Changing a nanobody against head decoration protein, one residue at a time

The target was head decoration protein: MAEITRDINYTTENELVIGVDAKTSNVLPTTATAYKRGDVVVVDGATNVATHPETATGYHAIIAQDVSVEQATSHAASGIEIPVYVGGEFNAFECSVNGTKLDKAGRLLARAYATNAGLSLTLKLPAGIEDK

The starting binder was a nanobody, numbered here sequentially along its chain: QVQLVESGGGLVQAGGSLRLSCAASGYISSINFVGWYRQAPGKERELVAGISLSGDFIYYADSVKGRFTISRDNAKNTVYLQMNSLKPEDTAVYYCAAMPRGKSGFDYWGQGTQVTVSS

Co-folded model of the target and the binder:
């Protein structure tokens, strides 16, 4: 009989950043939404405001730290920016859309989009981990 | 809430072409991305092509690049897959699938259409 293995979810404790050359920037949040570390976001080039994409495509940056809905609303009103990654290598299992981790289809699309769009972001699987 | 109906499958000789259609109905404003999956006997489903309904992103699997073209007709709420230069390894059931806005997975699926490529 197969042993009952603890489903150790190292992705909640695994590093989002898996390379050494992560590049950061700062963006303005919008009101009435939270941002989670690992969220892919669309950044408006004219206003520098980050919003959640409809799917795991069209994004420009990855949220670097959690921002509550209250913090995002206050920061938007005060013009205070939040940190994002704009370059480097990232663990696709730690990426999300609006707080929801990507599933296999979402990870495939997010990775393909970054390549096709020529982003300085690369989403990868950690070494030795199969995409399930 | 959303219904997807595939059509256009059939039997074709290697080197031939087929055009699949995926007609969407119901609460289609909730959908942001449509994909074509295929599943050959004994194989896992694979995403072969997809298109964002915003129009800014198209995906192709490496195995079909240059042979398959995905497109959409918003007036008809239909997504097409033009399959050219078909090979026996393209034989599969082809499924249309749709991803809701704000989601990272395909929640809606059609019932599939058989494509058989004979040598």
């Amino acid at each position: 009989m197969a042993e009952i293995t603890r489903d150790i979810n190292y992705t909640t404790e695994n590093e989002l950043v898996i390379g050494v050359d992560a590049k950061t920037s700062n963006v303005l949040p919008t009101t009435a939404t939270a941002y989670k570390r690992g969220d892919v976001v669309v950044v408006d080039g004219a206003t520098n405001v980050a919003t959640h994409p409809e799917t795991a495509t069209g994004y420009h940056a990855i949220i670097a730290q959690d921002v509550s809905v209250e913090q995002a609303t206050s920061h938007a009103a005060s013009g205070i920016e939040i940190p994002v990654y704009v370059g480097g290598e990232f663990n696709a299992f730690e990426c999300s859309v609006n707080g929801t981790k990507l599933d296999k289809a979402g990870r495939l699309l997010a990775r393909a989009y970054a390549t096709n769009a020529g982003l300085s972001l690369t989403l990868k699987l950690p070494a030795g981990i199969e995409d399930k | 809430q959303v219904q997807l109906v595939e059509s256009g499958g059939g039997l074709v000789q290697a080197g031939g072409s087929l055009r699949l259609s995926c007609a969407a109905s119901g609460y289609i404003s909730s959908i942001n991305f449509v994909g074509w999956y295929r599943q050959a006997p004994g194989k896992e489903r694979e995403l072969v092509a997809g298109i964002s309904l915003s129009g800014d992103f198209i995906y192709y699997a490496d195995s079909v690049k240059g042979r398959f073209t995905i497109s959409r007709d918003n007036a008809k709420n239909t997504v097409y897959l033009q399959m050219n230069s078909l090979k026996p390894e393209d034989t599969a059931v082809y499924y249309c699938a749709a991803m809701p806005r704000g989601k990272s997975g395909f929640d809606y699926w059609g019932q599939g259409t058989q494509v058989t490529v004979s040598s």

All structures and binding changes described are computed predictions, not experimental observations.

The first round changed the binder's phenylalanine 57 to tyrosine and was flagged for a possible loss of predicted affinity. Phe57, in CDR2, lay against the target's Thr57, Ala112, Tyr113 and Asn116. The variant could not be placed reliably, so it is only an inference that the added hydroxyl was crowded or poorly solvated. The starting design remained the template, the best design so far.

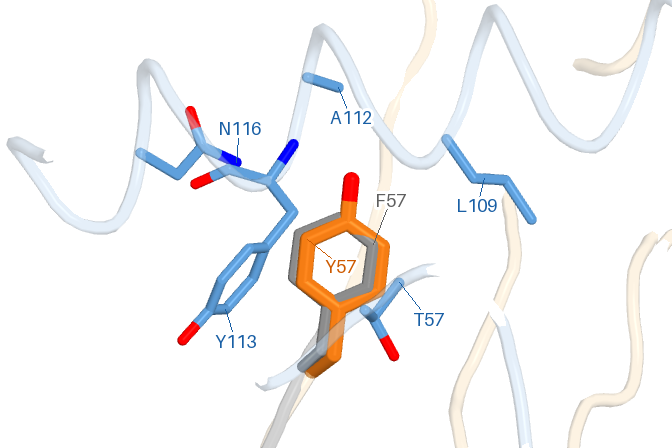
Phenylalanine 57 (gray) to tyrosine (orange), overlaid on the template's pose, with target Thr57, Ala112, Tyr113 and Asn116 (blue). Throughout, dashed lines are the polar contacts of just the one model drawn; the text counts only contacts that most of the models share.

When asparagine 32 was changed to serine in the template's CDR1, predicted binding improved greatly. Asn32 had rested against the target's Thr55, whereas Ser32 sat against the neighboring Glu54 and hydrogen bonded to its backbone. The shorter side chain probably put a polar group at a suitable distance from this target loop. The serine variant became the template.

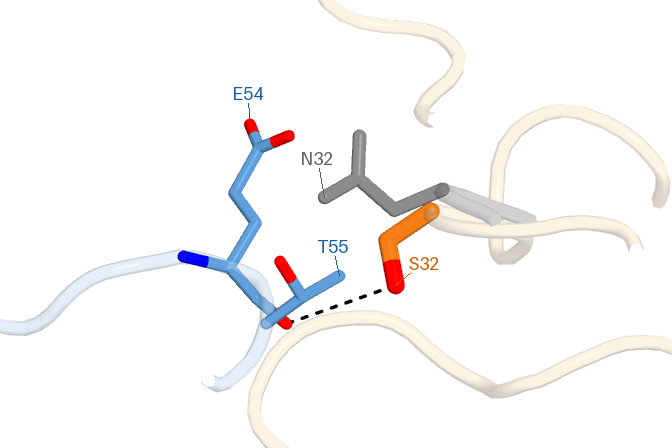
Asparagine 32 to serine, with target Glu54 and Thr55.

Changing arginine 101 to glycine, in CDR3, weakened the modelled interaction. Arg101 had lain along the target's Glu54 and formed a salt bridge with it, while glycine hardly reached that residue. Losing the charge pair was the likely cost, perhaps compounded by a more flexible loop. Arginine was kept.

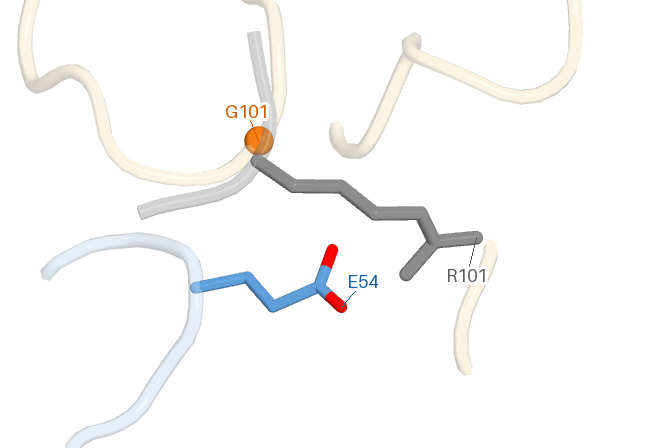
Arginine 101 to glycine, with target Glu54.

The effect of changing phenylalanine 33 to tryptophan, in CDR1, was a large reduction in predicted binding. Phe33 had made a nonpolar contact with Leu109 on the target's helix. No dependable structure emerged for the variant, though the larger indole ring may simply have lacked room. The change was dropped.

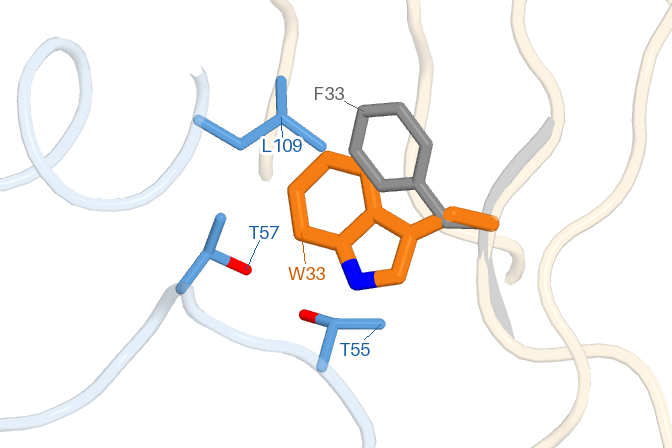
Phenylalanine 33 to tryptophan, overlaid on the template's pose, with target Thr55, Thr57 and Leu109.

Changing glycine 105 to serine, in CDR3, left the binder's predicted hold tighter than the template's. Both residues only grazed the target's Asp103, so their own contacts did not explain the gain. Elsewhere, the binder's Met99 came to rest against the target's Leu109. Serine allows fewer backbone conformations than glycine and may have steadied the loop in a useful shape. Ser105 was carried forward.

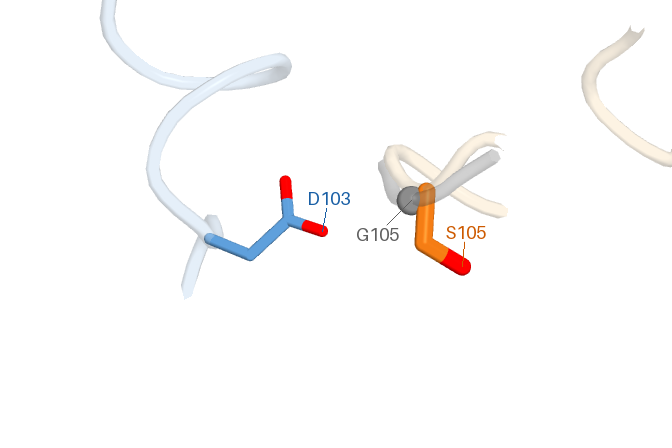
Glycine 105 to serine, with target Asp103.

The next round changed serine 104 to glycine, also in CDR3, and the prediction pointed to a loss of affinity. The backbone hydrogen bond to the target's Gly106 was present before and after, leaving no obvious broken contact to blame. Glycine may have loosened the loop or left a small space unfilled. The template kept Ser104.

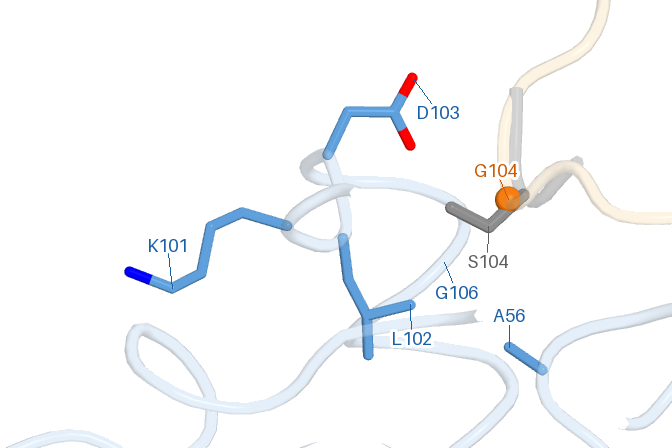
Serine 104 to glycine, with target Lys101, Leu102, Asp103 and Gly106.

When methionine 99 was changed to isoleucine in CDR3, computed binding improved. Met99 had packed against the target's Leu109, whereas Ile99 only brushed that residue and Thr55. Two contacts appeared nearby, however: the binder's Lys103 made a backbone hydrogen bond to the target's Thr55, and the binder's Phe106 settled against Leu109. The stiffer, branched side chain probably helped by letting its neighbors fit better. Ile99 joined the template.

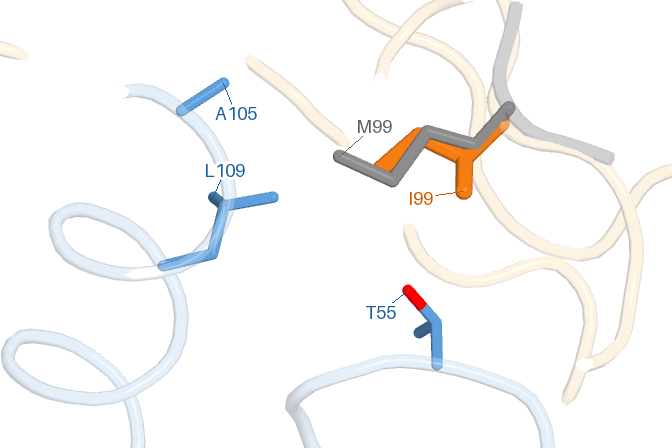
Methionine 99 to isoleucine, with target Thr55, Ala105 and Leu109.

Tried again on this new template, serine 104 to glycine greatly weakened the predicted interaction. The binder's Ser104 had lightly touched a broad patch of the target, and glycine no longer reached Thr55, Lys101 or Ala105 within it. The binder's Ser105 gained contact with the target's Asp103, but the new hydrogen bond from binder Lys103 to target Thr55 disappeared. Ser104 thus seemed to support the arrangement of CDR3, and it was retained.

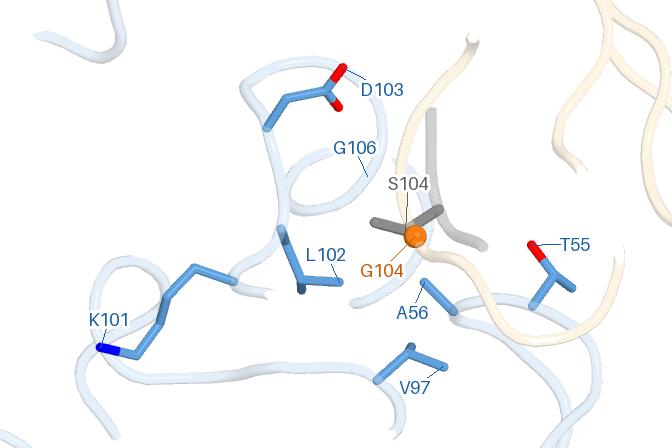
Serine 104 to glycine, with target Thr55, Ala56, Val97, Lys101 and Asp103.

Judged against the template, the effect of changing phenylalanine 33 to isoleucine was a steep fall in computed binding. Ile33 leaned on the target's Thr55 instead of Leu109. The binder's Phe57 picked up Leu109 but lost the target's Asn116, and its Ser32 no longer packed against the target's Glu54. The salt bridge from framework Glu44 to target Lys104 also broke. Together with the tryptophan result, this suggested that the size and shape of a phenyl ring helped seat the whole binder. Phe33 stayed.

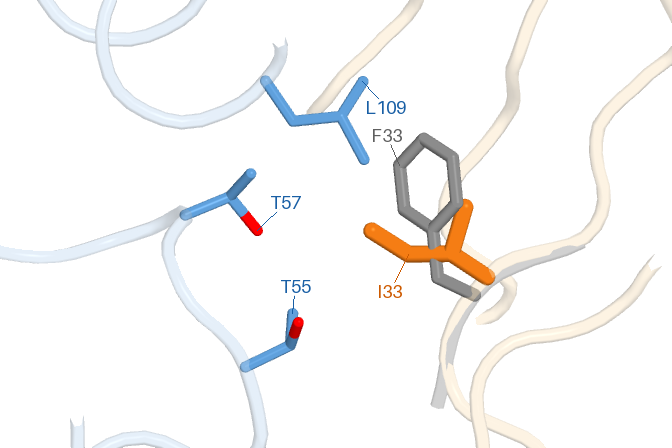
Phenylalanine 33 to isoleucine, with target Thr55, Thr57 and Leu109.

Changing the binder's arginine 101 to tyrosine left its modelled grip looser. Tyrosine lay against the target's Glu54 but, being neutral, could not reproduce arginine's salt bridge. Bulk alone apparently did not make up for the missing charge, and the template was unchanged.

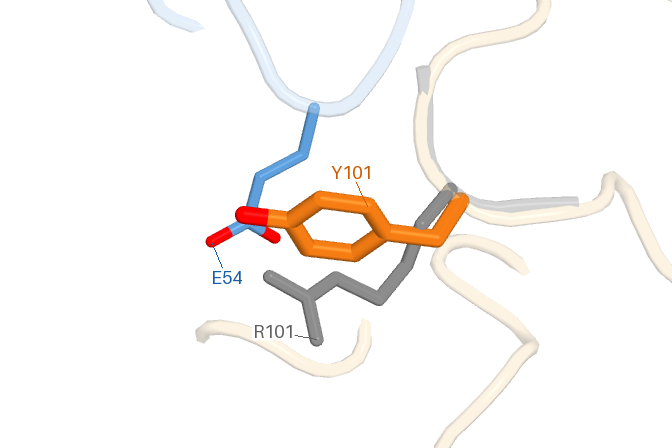
Arginine 101 to tyrosine, with target Glu54.

The change of phenylalanine 57 to leucine, in CDR2, was flagged for a large loss of predicted affinity. The phenyl ring had spanned the target's loop residue Thr57 and helical residues Ala112, Tyr113 and Asn116. Leucine is also hydrophobic, but it is smaller and not flat, and may have been unable to cover that surface. The variant's position was too uncertain to confirm this, and it was set aside.

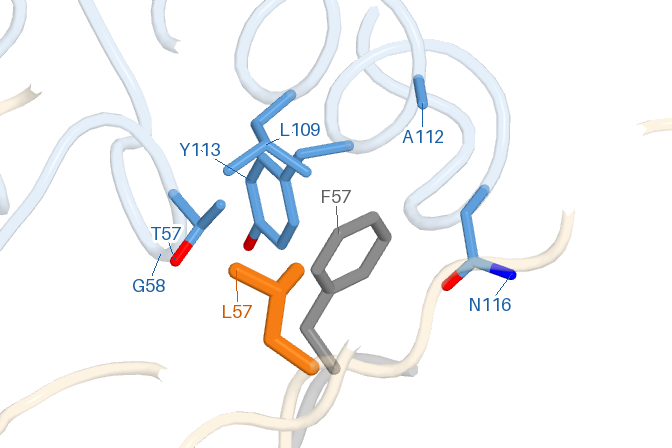
Phenylalanine 57 to leucine, overlaid on the template's pose, with target Thr57, Ala112, Tyr113 and Asn116.

When serine 104 was changed to aspartate in the template, predicted binding became much weaker. Serine had sat near the target's Ala56, Val97, Leu102 and Asp103, among others. A carboxylate there might be stripped of water beside nonpolar groups or repelled by Asp103, although no trustworthy pose was obtained. With both a smaller and a larger replacement disfavored, serine remained.

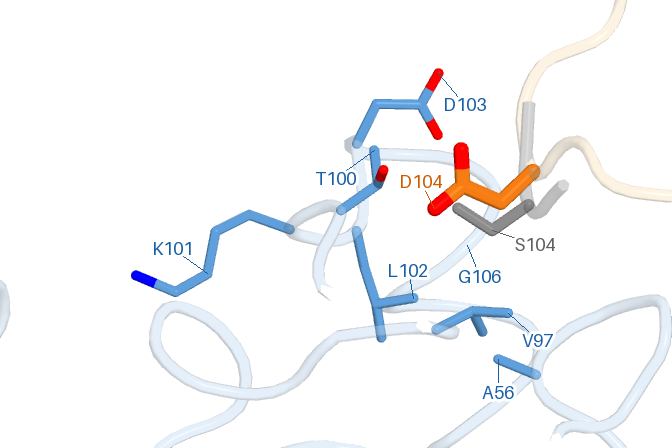
Serine 104 to aspartate, with target Ala56, Val97, Leu102 and Asp103.

Changing the binder's phenylalanine 57 to methionine sharply weakened the computed interaction. The variant had no well-defined placement, so its contacts were unknown. Methionine can adapt to many nonpolar sites, but its flexible chain was probably a poor substitute for a rigid ring beside the target's Ala112 and Tyr113. The change was not kept.

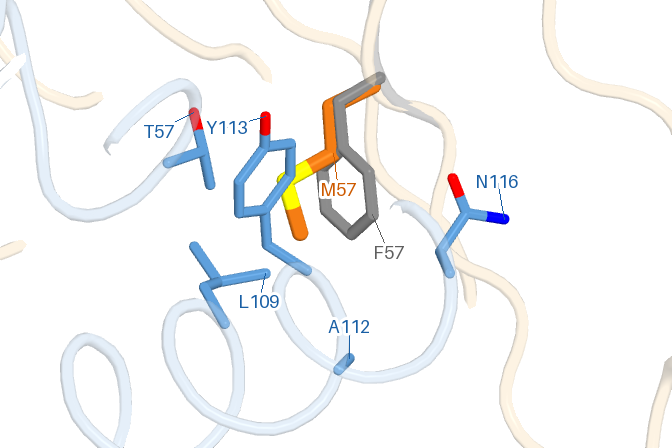
Phenylalanine 57 to methionine, overlaid on the template's pose, with target Thr57, Ala112, Tyr113 and Asn116.

The effect of changing arginine 101 to serine, in CDR3, was a reduction in expected binding. The salt bridge to the target's Glu54 gave way to a glancing contact. Glycine, tyrosine and serine differ widely in size and polarity, so their shared lack of positive charge was the simplest explanation for all three results. Arg101 stayed in the template.

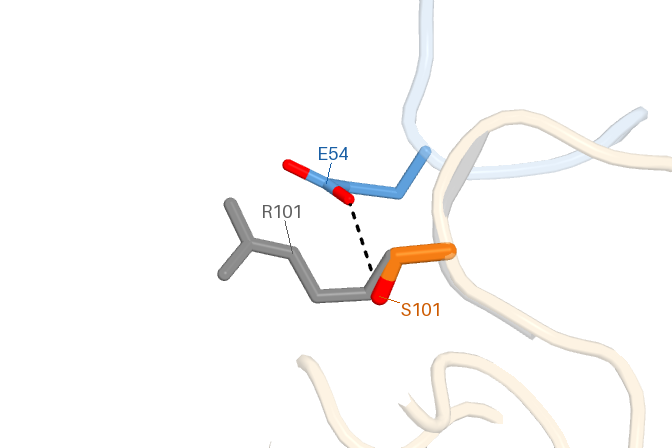
Arginine 101 to serine, with target Glu54.

Changing phenylalanine 106 to isoleucine, in CDR3, left the predicted hold on the target far looser. Phe106 had covered Ala105 and Leu109 on the target's helix. The variant could not be positioned with confidence, but a shorter, branched side chain plausibly failed to reach across both. Phenylalanine was retained.

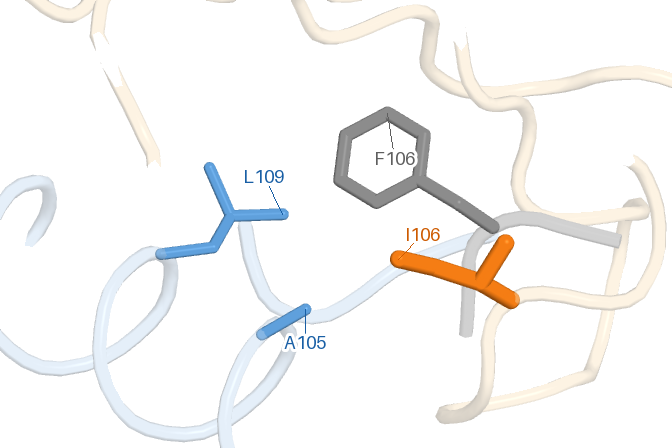
Phenylalanine 106 to isoleucine, with target Ala105 and Leu109.

For the change of the binder's phenylalanine 57 to isoleucine, the prediction signalled a large loss of affinity. Again there was no reliable structure to compare with the ring's contacts at the target's Thr57, Ala112, Tyr113 and Asn116. Since tyrosine and three nonaromatic replacements all fell short, the site appeared to prefer a flat ring without a polar tip. The template stood.

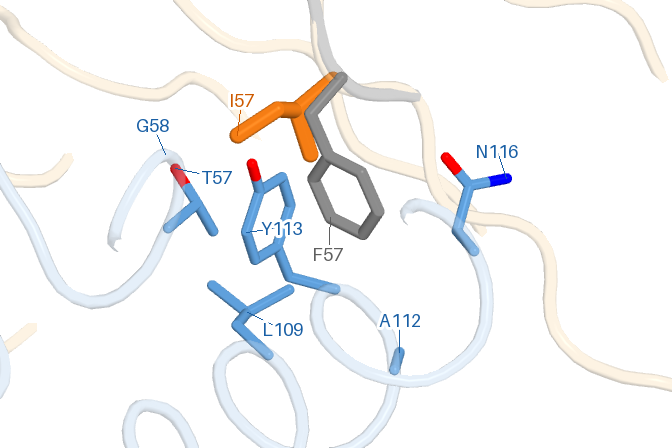
Phenylalanine 57 to isoleucine, overlaid on the template's pose, with target Thr57, Ala112, Tyr113 and Asn116.

The best design overall combined asparagine 32 to serine, glycine 105 to serine and methionine 99 to isoleucine. Its interface was modelled with confidence, and it was predicted to bind far better than the starting nanobody. Its sequence was: QVQLVESGGGLVQAGGSLRLSCAASGYISSISFVGWYRQAPGKERELVAGISLSGDFIYYADSVKGRFTISRDNAKNTVYLQMNSLKPEDTAVYYCAAIPRGKSSFDYWGQGTQVTVSS

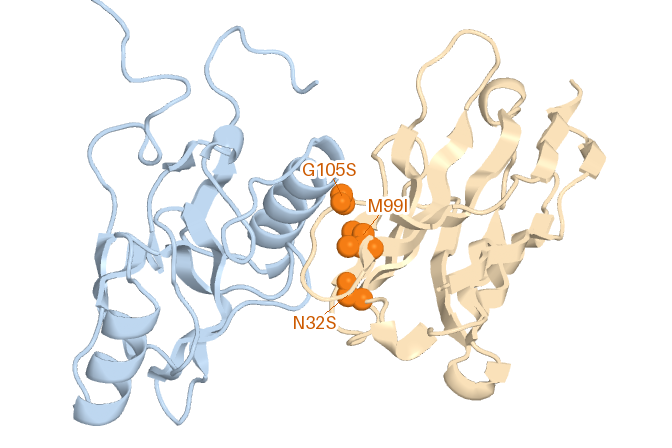
The final complex, with the target in pale blue, the binder in pale orange and the side chains that differ from the start as orange spheres.

The predictions favored a binder that covered the target's helix, especially around Leu109 and Ala112, with well-fitted nonpolar side chains. Phenylalanine at binder positions 33, 57 and 106 outperformed every replacement tried. The binder's Leu47 and Tyr59 also lay on this helix, and its Glu44 paired with the target's Lys104, although those three were never varied.

At the target's Glu54 and Thr55 loop, the predictions favored polar partners on the binder: a small hydroxyl side chain at 32, positively charged arginine at 101, and backbone hydrogen bonds from Gly102 and Lys103. Isoleucine at 99 and serines at 104 and 105 were preferred despite their light contacts, probably because they shaped CDR3. The changes to avoid were enlarging or replacing the phenyl rings, removing the charge at 101, and putting glycine or aspartate at 104.